Engineer: The target is a DUF4339 domain-containing protein from Pirellulaceae: MATRWFYKLGGRTEGPISGADLLVKVREGVIKQGSWVRKDDSAWFPAEEVNGLFEAAFRDQPGKISKETPTEYHGD

The starting nanobody, numbered sequentially, is: QVQLQESGGGLVQAGGSLRLSCTASGRTFSELSIGWFRQAPGKDREFVAAISWRGGPTDNAGSVKGRFTISRDNAKNTVYLQMNSLKPEDTAVYYCAAERIRYDDEGRDEIYWGQGTQVTVSS

Analyst: Every structure and binding outcome here is a computed prediction, not a measurement.

Engineer: Binder D109, in CDR3, has no reliable contacts because the starting complex is uncertain. Predict the consequence of D109→S for engagement.

Analyst: Probably weaker engagement. The pose remains uncertain, so contacts can't explain it. The start stays the current lead.

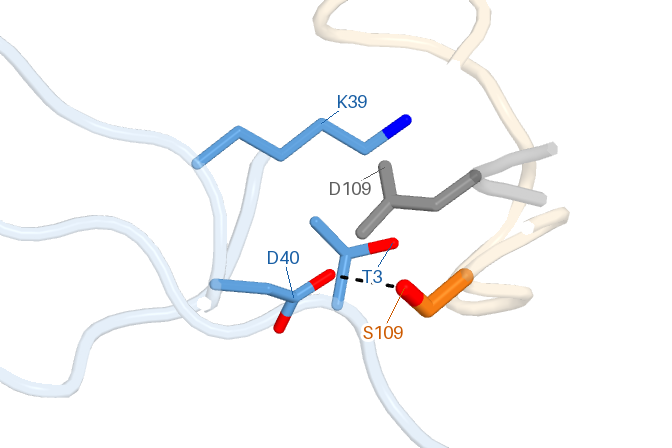
D109→S near target T3, K39 and D40, with the old side chain gray, the new orange and target residues blue. These views use one predicted model apiece and draw its polar contacts as dashes; the text counts only contacts that most of the models share.

Engineer: Binder S52, in CDR2, also lacks known partners. How's predicted binding affected by S52→D?

Analyst: Negatively. Again there's no trustworthy pose to interpret, and the edit is dropped.

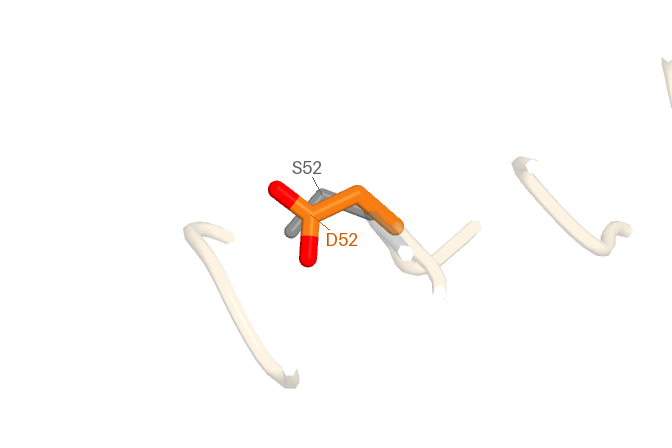
S52→D, with no target residue close enough to draw.

Engineer: CDR3's Y103 is likewise unplaced. Does Y103→L disrupt predicted association?

Analyst: Yes, it's weakened, for no visible reason, as the complex is still unresolved. Tyrosine stays.

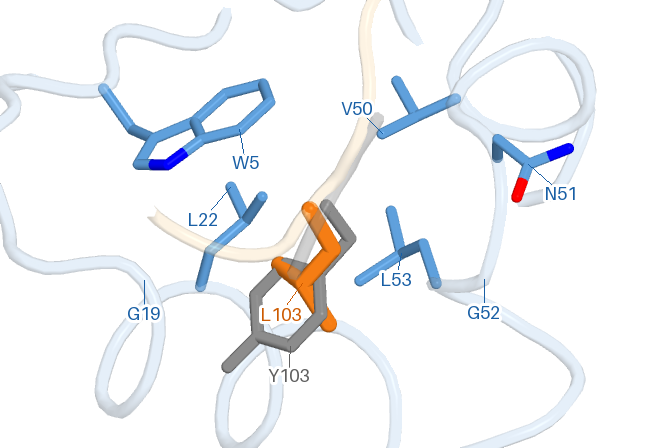
Y103→L near target W5, L22 and L53.

Engineer: P57, in CDR2, has no established contacts either. What's the forecast for P57→A?

Analyst: Probably stronger engagement, making this the current lead. A confident pose emerges, with A57 against target W36. Removing proline's rigid ring may let the loop settle.

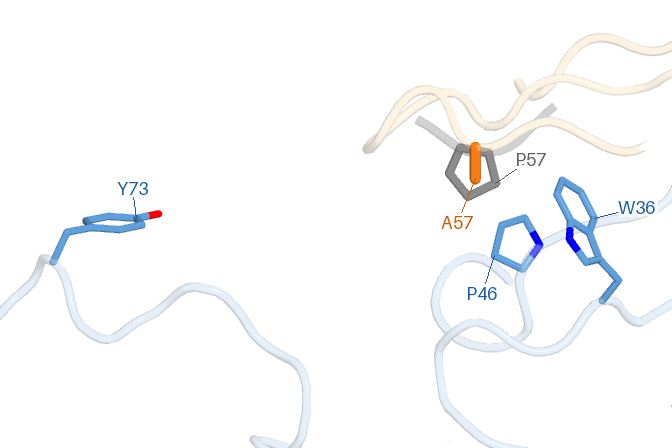
P57→A near target W36, P46 and Y73.

Engineer: In that pose, D109 rests against target K39 and forms a salt bridge with it. How does D109→E affect modelled binding?

Analyst: Very negatively. The pose becomes unreliable, and we keep aspartate. Since the charge is unchanged, side-chain length probably matters here.

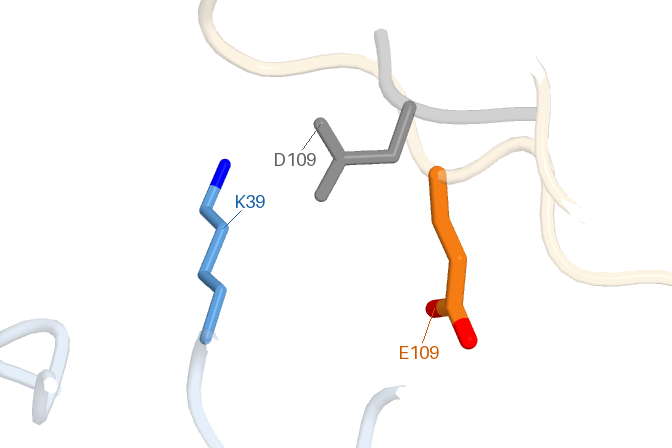
D109→E beside target K39.

Engineer: S33, in CDR1, touches target F45 and hydrogen-bonds to E49. Does S33→M disrupt association?

Analyst: Yes, severely, in the prediction. No dependable pose survives, so it's discarded. Methionine may be too long for this spot.

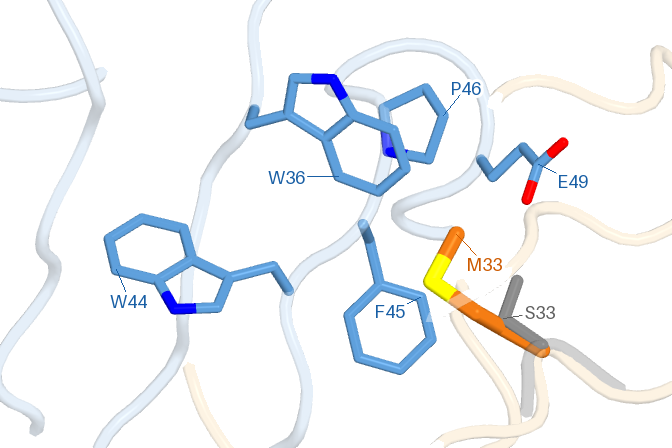
S33→M near target F45, P46 and E49.

Engineer: R102, in CDR3, hydrogen-bonds through its backbone to target K39. Predict the effect of R102→N.

Analyst: Probably stronger engagement, and it becomes the current lead. N102 keeps that bond and adds one to target N51. The short amide seems better placed, and removing a positive charge near lysine may help.

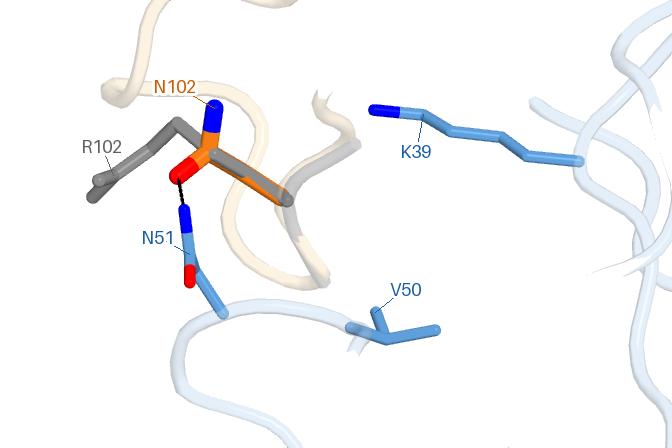
R102→N near target K39, V50 and N51.

Engineer: R108, in CDR3, makes no lasting target contact. How's predicted binding affected by R108→G?

Analyst: It isn't, really. Glycine finds no partner either, which probably explains the indifference. The current lead keeps arginine.

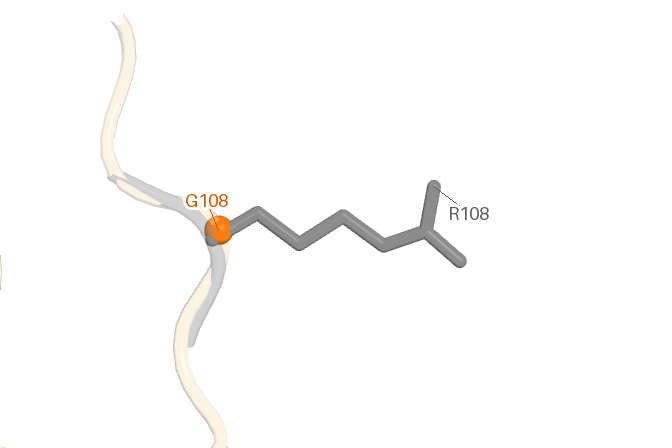
R108→G, with no target residue in drawing range.

Engineer: Next is S33→D/Y103→F/D109→L. S33 meets target F45 and E49, and D109 pairs with K39. Y103 nestles among target W5, G19, L22, L23, L53 and A56, hydrogen-bonding to G19's backbone and, backbone to backbone, to N51. Is association disrupted?

Analyst: Yes, badly, with no credible predicted pose, so none is kept. The design puts an acid near target E49, removes tyrosine's hydroxyl and forfeits the salt bridge. Any of these could be responsible.

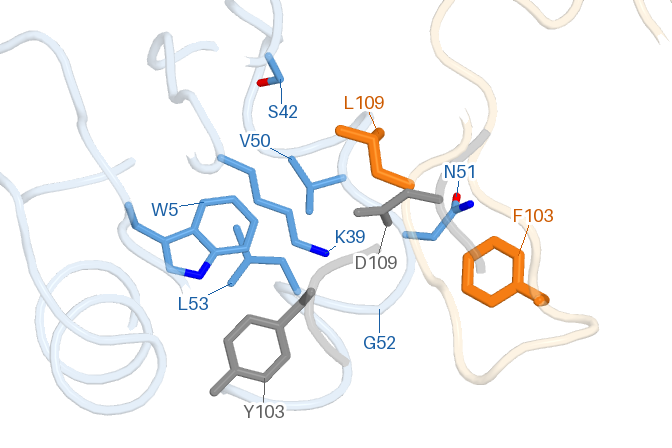
Y103→F and D109→L near target W5, K39 and L53.

Engineer: I101, in CDR3, lies against target W5, K39, F45 and V50, and pairs backbones with N51. What do you predict for I101→E?

Analyst: Probably weaker engagement, so isoleucine stays. The pose shifts, bringing E101 against target L23 and into a salt bridge with target R59. Binder S33 and E99 leave F45, and Y103 loses its G19 bond. The original, largely hydrophobic patch probably resists a carboxylate.

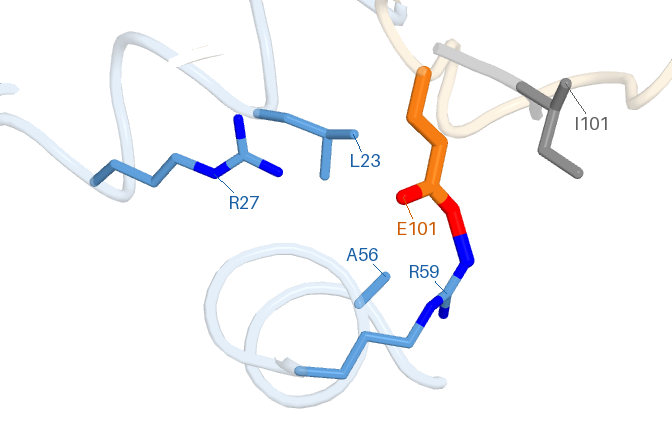
I101→E near target L23, A56 and R59.

Engineer: L32, in CDR1, has no steady partner, and S33 contacts target F45 and E49. R54, in CDR2, salt-bridges to target E48, leans on E49 and bonds to it through the backbone. How does L32→F/S33→I/R54→L affect predicted binding?

Analyst: Positively, and all three enter the current lead. I33 packs against F45 without the E49 bond, neither F32 nor L54 holds a contact, and binder S52 leaves target P46. A branched hydrophobe on F45 might outweigh the lost polar bonds, but no single edit can take the credit.

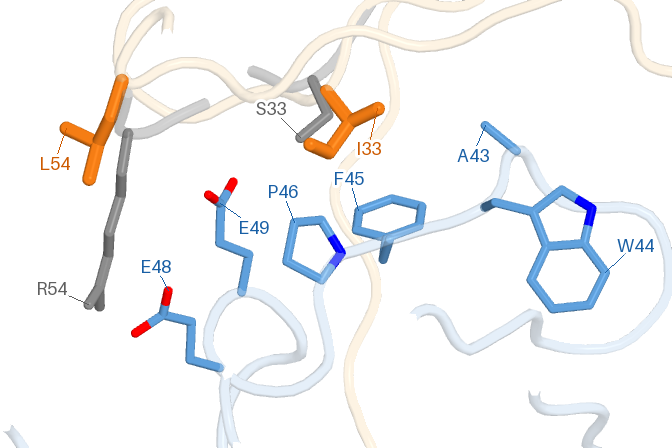
S33→I and R54→L near target F45, E48 and E49.

Engineer: E99, in CDR3, touches target S42, A43 and F45 and hydrogen-bonds to A43's backbone. Does E99→I disrupt association?

Analyst: Yes, the predicted loss is large, and glutamate stays. I99 retains only F45. Binder S52 regains P46, but framework F47 loses A43. That stretch of target backbone probably needs a hydrogen-bond partner, which isoleucine's side chain can't be.

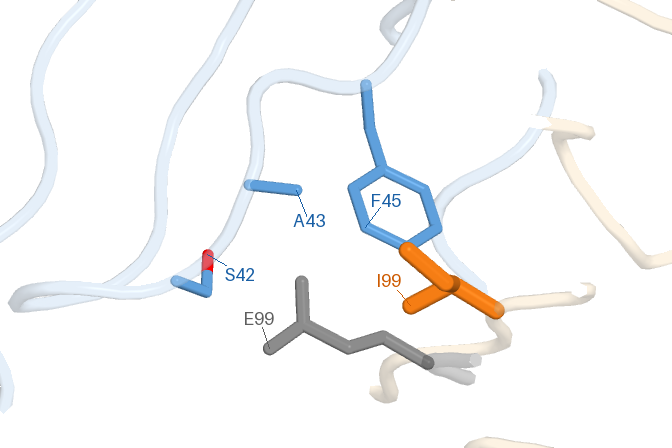
E99→I beside target S42, A43 and F45.

Engineer: I101 still contacts target W5, K39, F45, V50 and N51. Predict the consequence of I101→F.

Analyst: Probably much weaker engagement, so it's rejected. F101 keeps K39, F45 and the N51 bond but trades W5 and V50 for S42. Binder Y103 loses L22 and its G19 bond, and E99 loses F45, despite gains for I33, S52 and L54. The ring seems to fit poorly and unsettle its neighbours.

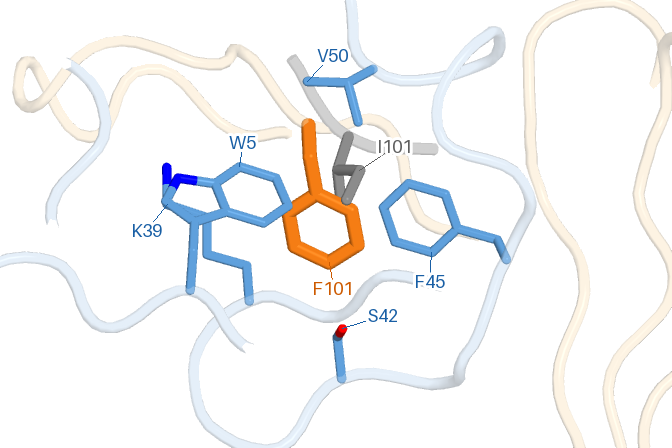
I101→F near target W5, F45 and V50.

Engineer: Y103 occupies the target pocket around W5, L22 and L23, bonded to G19 and N51. How's modelled binding affected by Y103→R?

Analyst: Very negatively, so tyrosine remains. R103 holds the N51 backbone bond and touches target G52, L53 and A56, but misses W5, G19, L22 and L23. Binder S52 picks up P46, while I101 loses W5 and V50. A flexible, charged chain is probably a poor substitute for tyrosine in this greasy pocket.

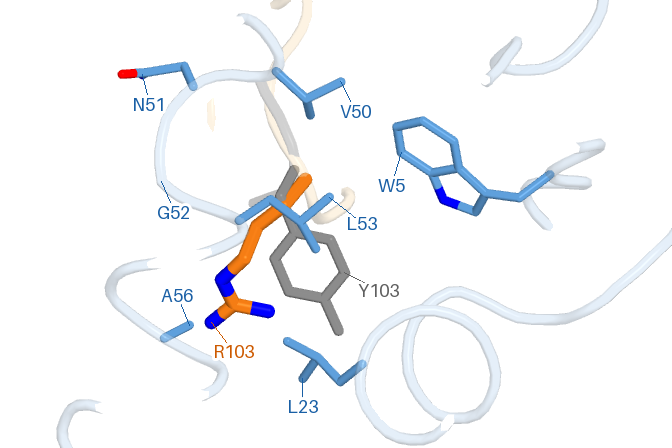
Y103→R near target W5, L23 and L53.

Engineer: I33 sits on target F45, I101 spans W5 to F45, and Y103 fills that pocket. Does I33→L/I101→N/Y103→I disrupt association?

Analyst: Yes, a steep drop is predicted, the pose can't be trusted, and the design is set aside. Making 101 polar while removing the ring at 103 could undo the hydrophobic core, though the three effects can't be separated.

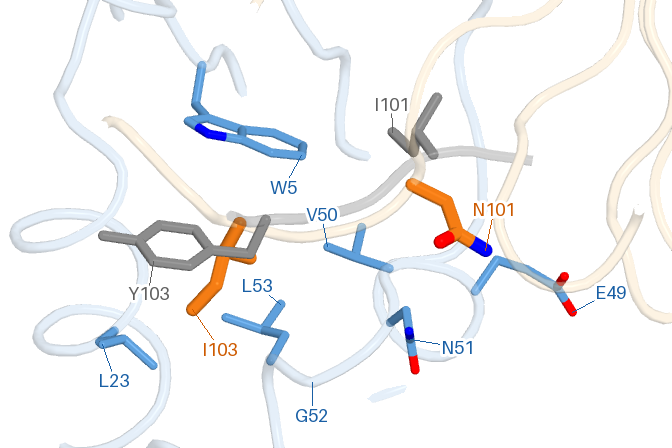
Y103→I and I101→N near target W5, L23 and V50.

Engineer: G55, in CDR2, has no persistent target contact. What should G55→D do to engagement?

Analyst: Probably strengthen it, giving a new current lead. The contacts don't readily explain this, because D55 lies near target E48 and E49, which share its charge. Binder L54 gains packing on E48, while D109 loses packing on K39 but keeps the salt bridge. A subtle loop adjustment is possible.

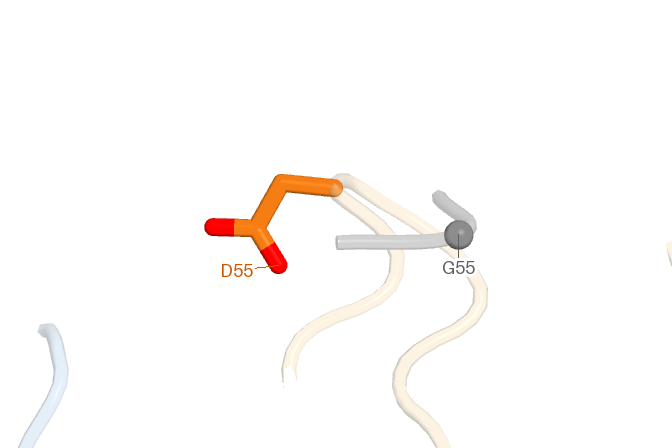
G55→D, with no target residue near enough to show.

Engineer: I101 keeps its packing on target W5, K39, F45 and V50. How does I101→Q affect predicted binding?

Analyst: Very negatively, and it isn't adopted. Q101 preserves the N51 backbone bond and touches S42 and F45, but loses W5, K39 and V50. Taken with glutamate and phenylalanine, this suggests the site needs both isoleucine's hydrophobicity and its compact shape.

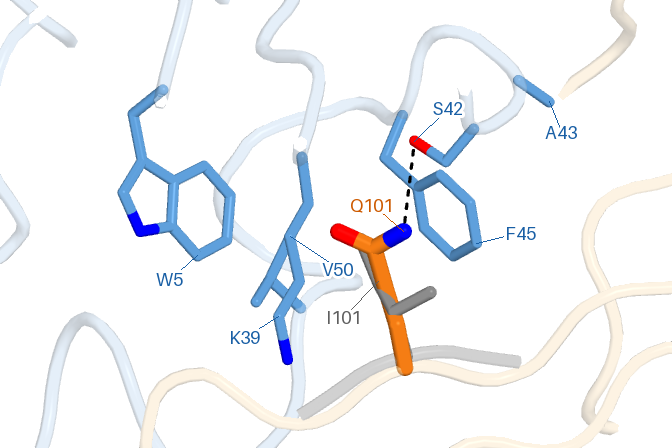
I101→Q near target W5, F45 and V50.

Engineer: E99 now touches target S42 and F45 and bonds to A43's backbone. Does E99→D disrupt association?

Analyst: Yes, it's predicted to weaken, though less than with isoleucine, and glutamate stays. D99 keeps the bond and F45 but swaps S42 packing for A43, while binder D109 packs against K39 again. The acid seems useful, and glutamate's longer reach apparently fits better.

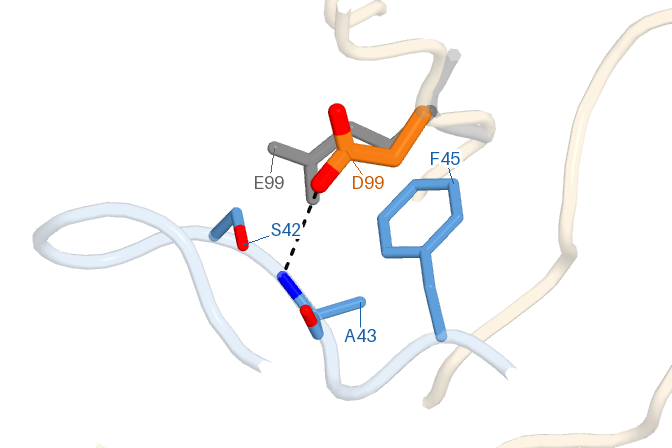
E99→D beside target S42, A43 and F45.

Engineer: Which design comes out best overall?

Analyst: The one carrying L32→F/S33→I/R54→L/G55→D/P57→A/R102→N. It has a confident modelled interface and is predicted to bind far better than the start: QVQLQESGGGLVQAGGSLRLSCTASGRTFSEFIIGWFRQAPGKDREFVAAISWLDGATDNAGSVKGRFTISRDNAKNTVYLQMNSLKPEDTAVYYCAAERINYDDEGRDEIYWGQGTQVTVSS

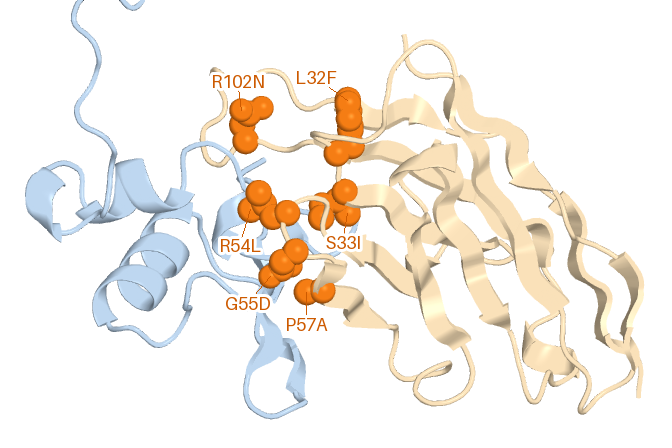
The final complex, with the target pale blue, the binder pale orange and the changed side chains as orange spheres.

Engineer: What does this target want from a binder?

Analyst: The predictions favor a closely fitted CDR3. They want compact, hydrophobic I101 against target W5, F45 and V50, and Y103 among W5, L22, L23 and L53, bonded to G19. Both pair backbones with target N51. Around them, they favor glutamate at 99 for target A43's backbone, asparagine over arginine at 102, and a short acid at 109 for target K39.

Outside CDR3, they favor alanine over proline at 57 and aspartate over glycine at 55. Binder I33 covers target F45, though it arrives with other edits. The model also places framework F37 and F47 along target S42 to W44, binder S52, W53 and L54 at target E49, and binder D59 in a salt bridge with target K8, but most of those positions are never varied alone.

The predictions argue against polar or aromatic residues at 101, replacing tyrosine at 103, methionine at 33, and changing either acid at 99 or 109, even when the charge is preserved.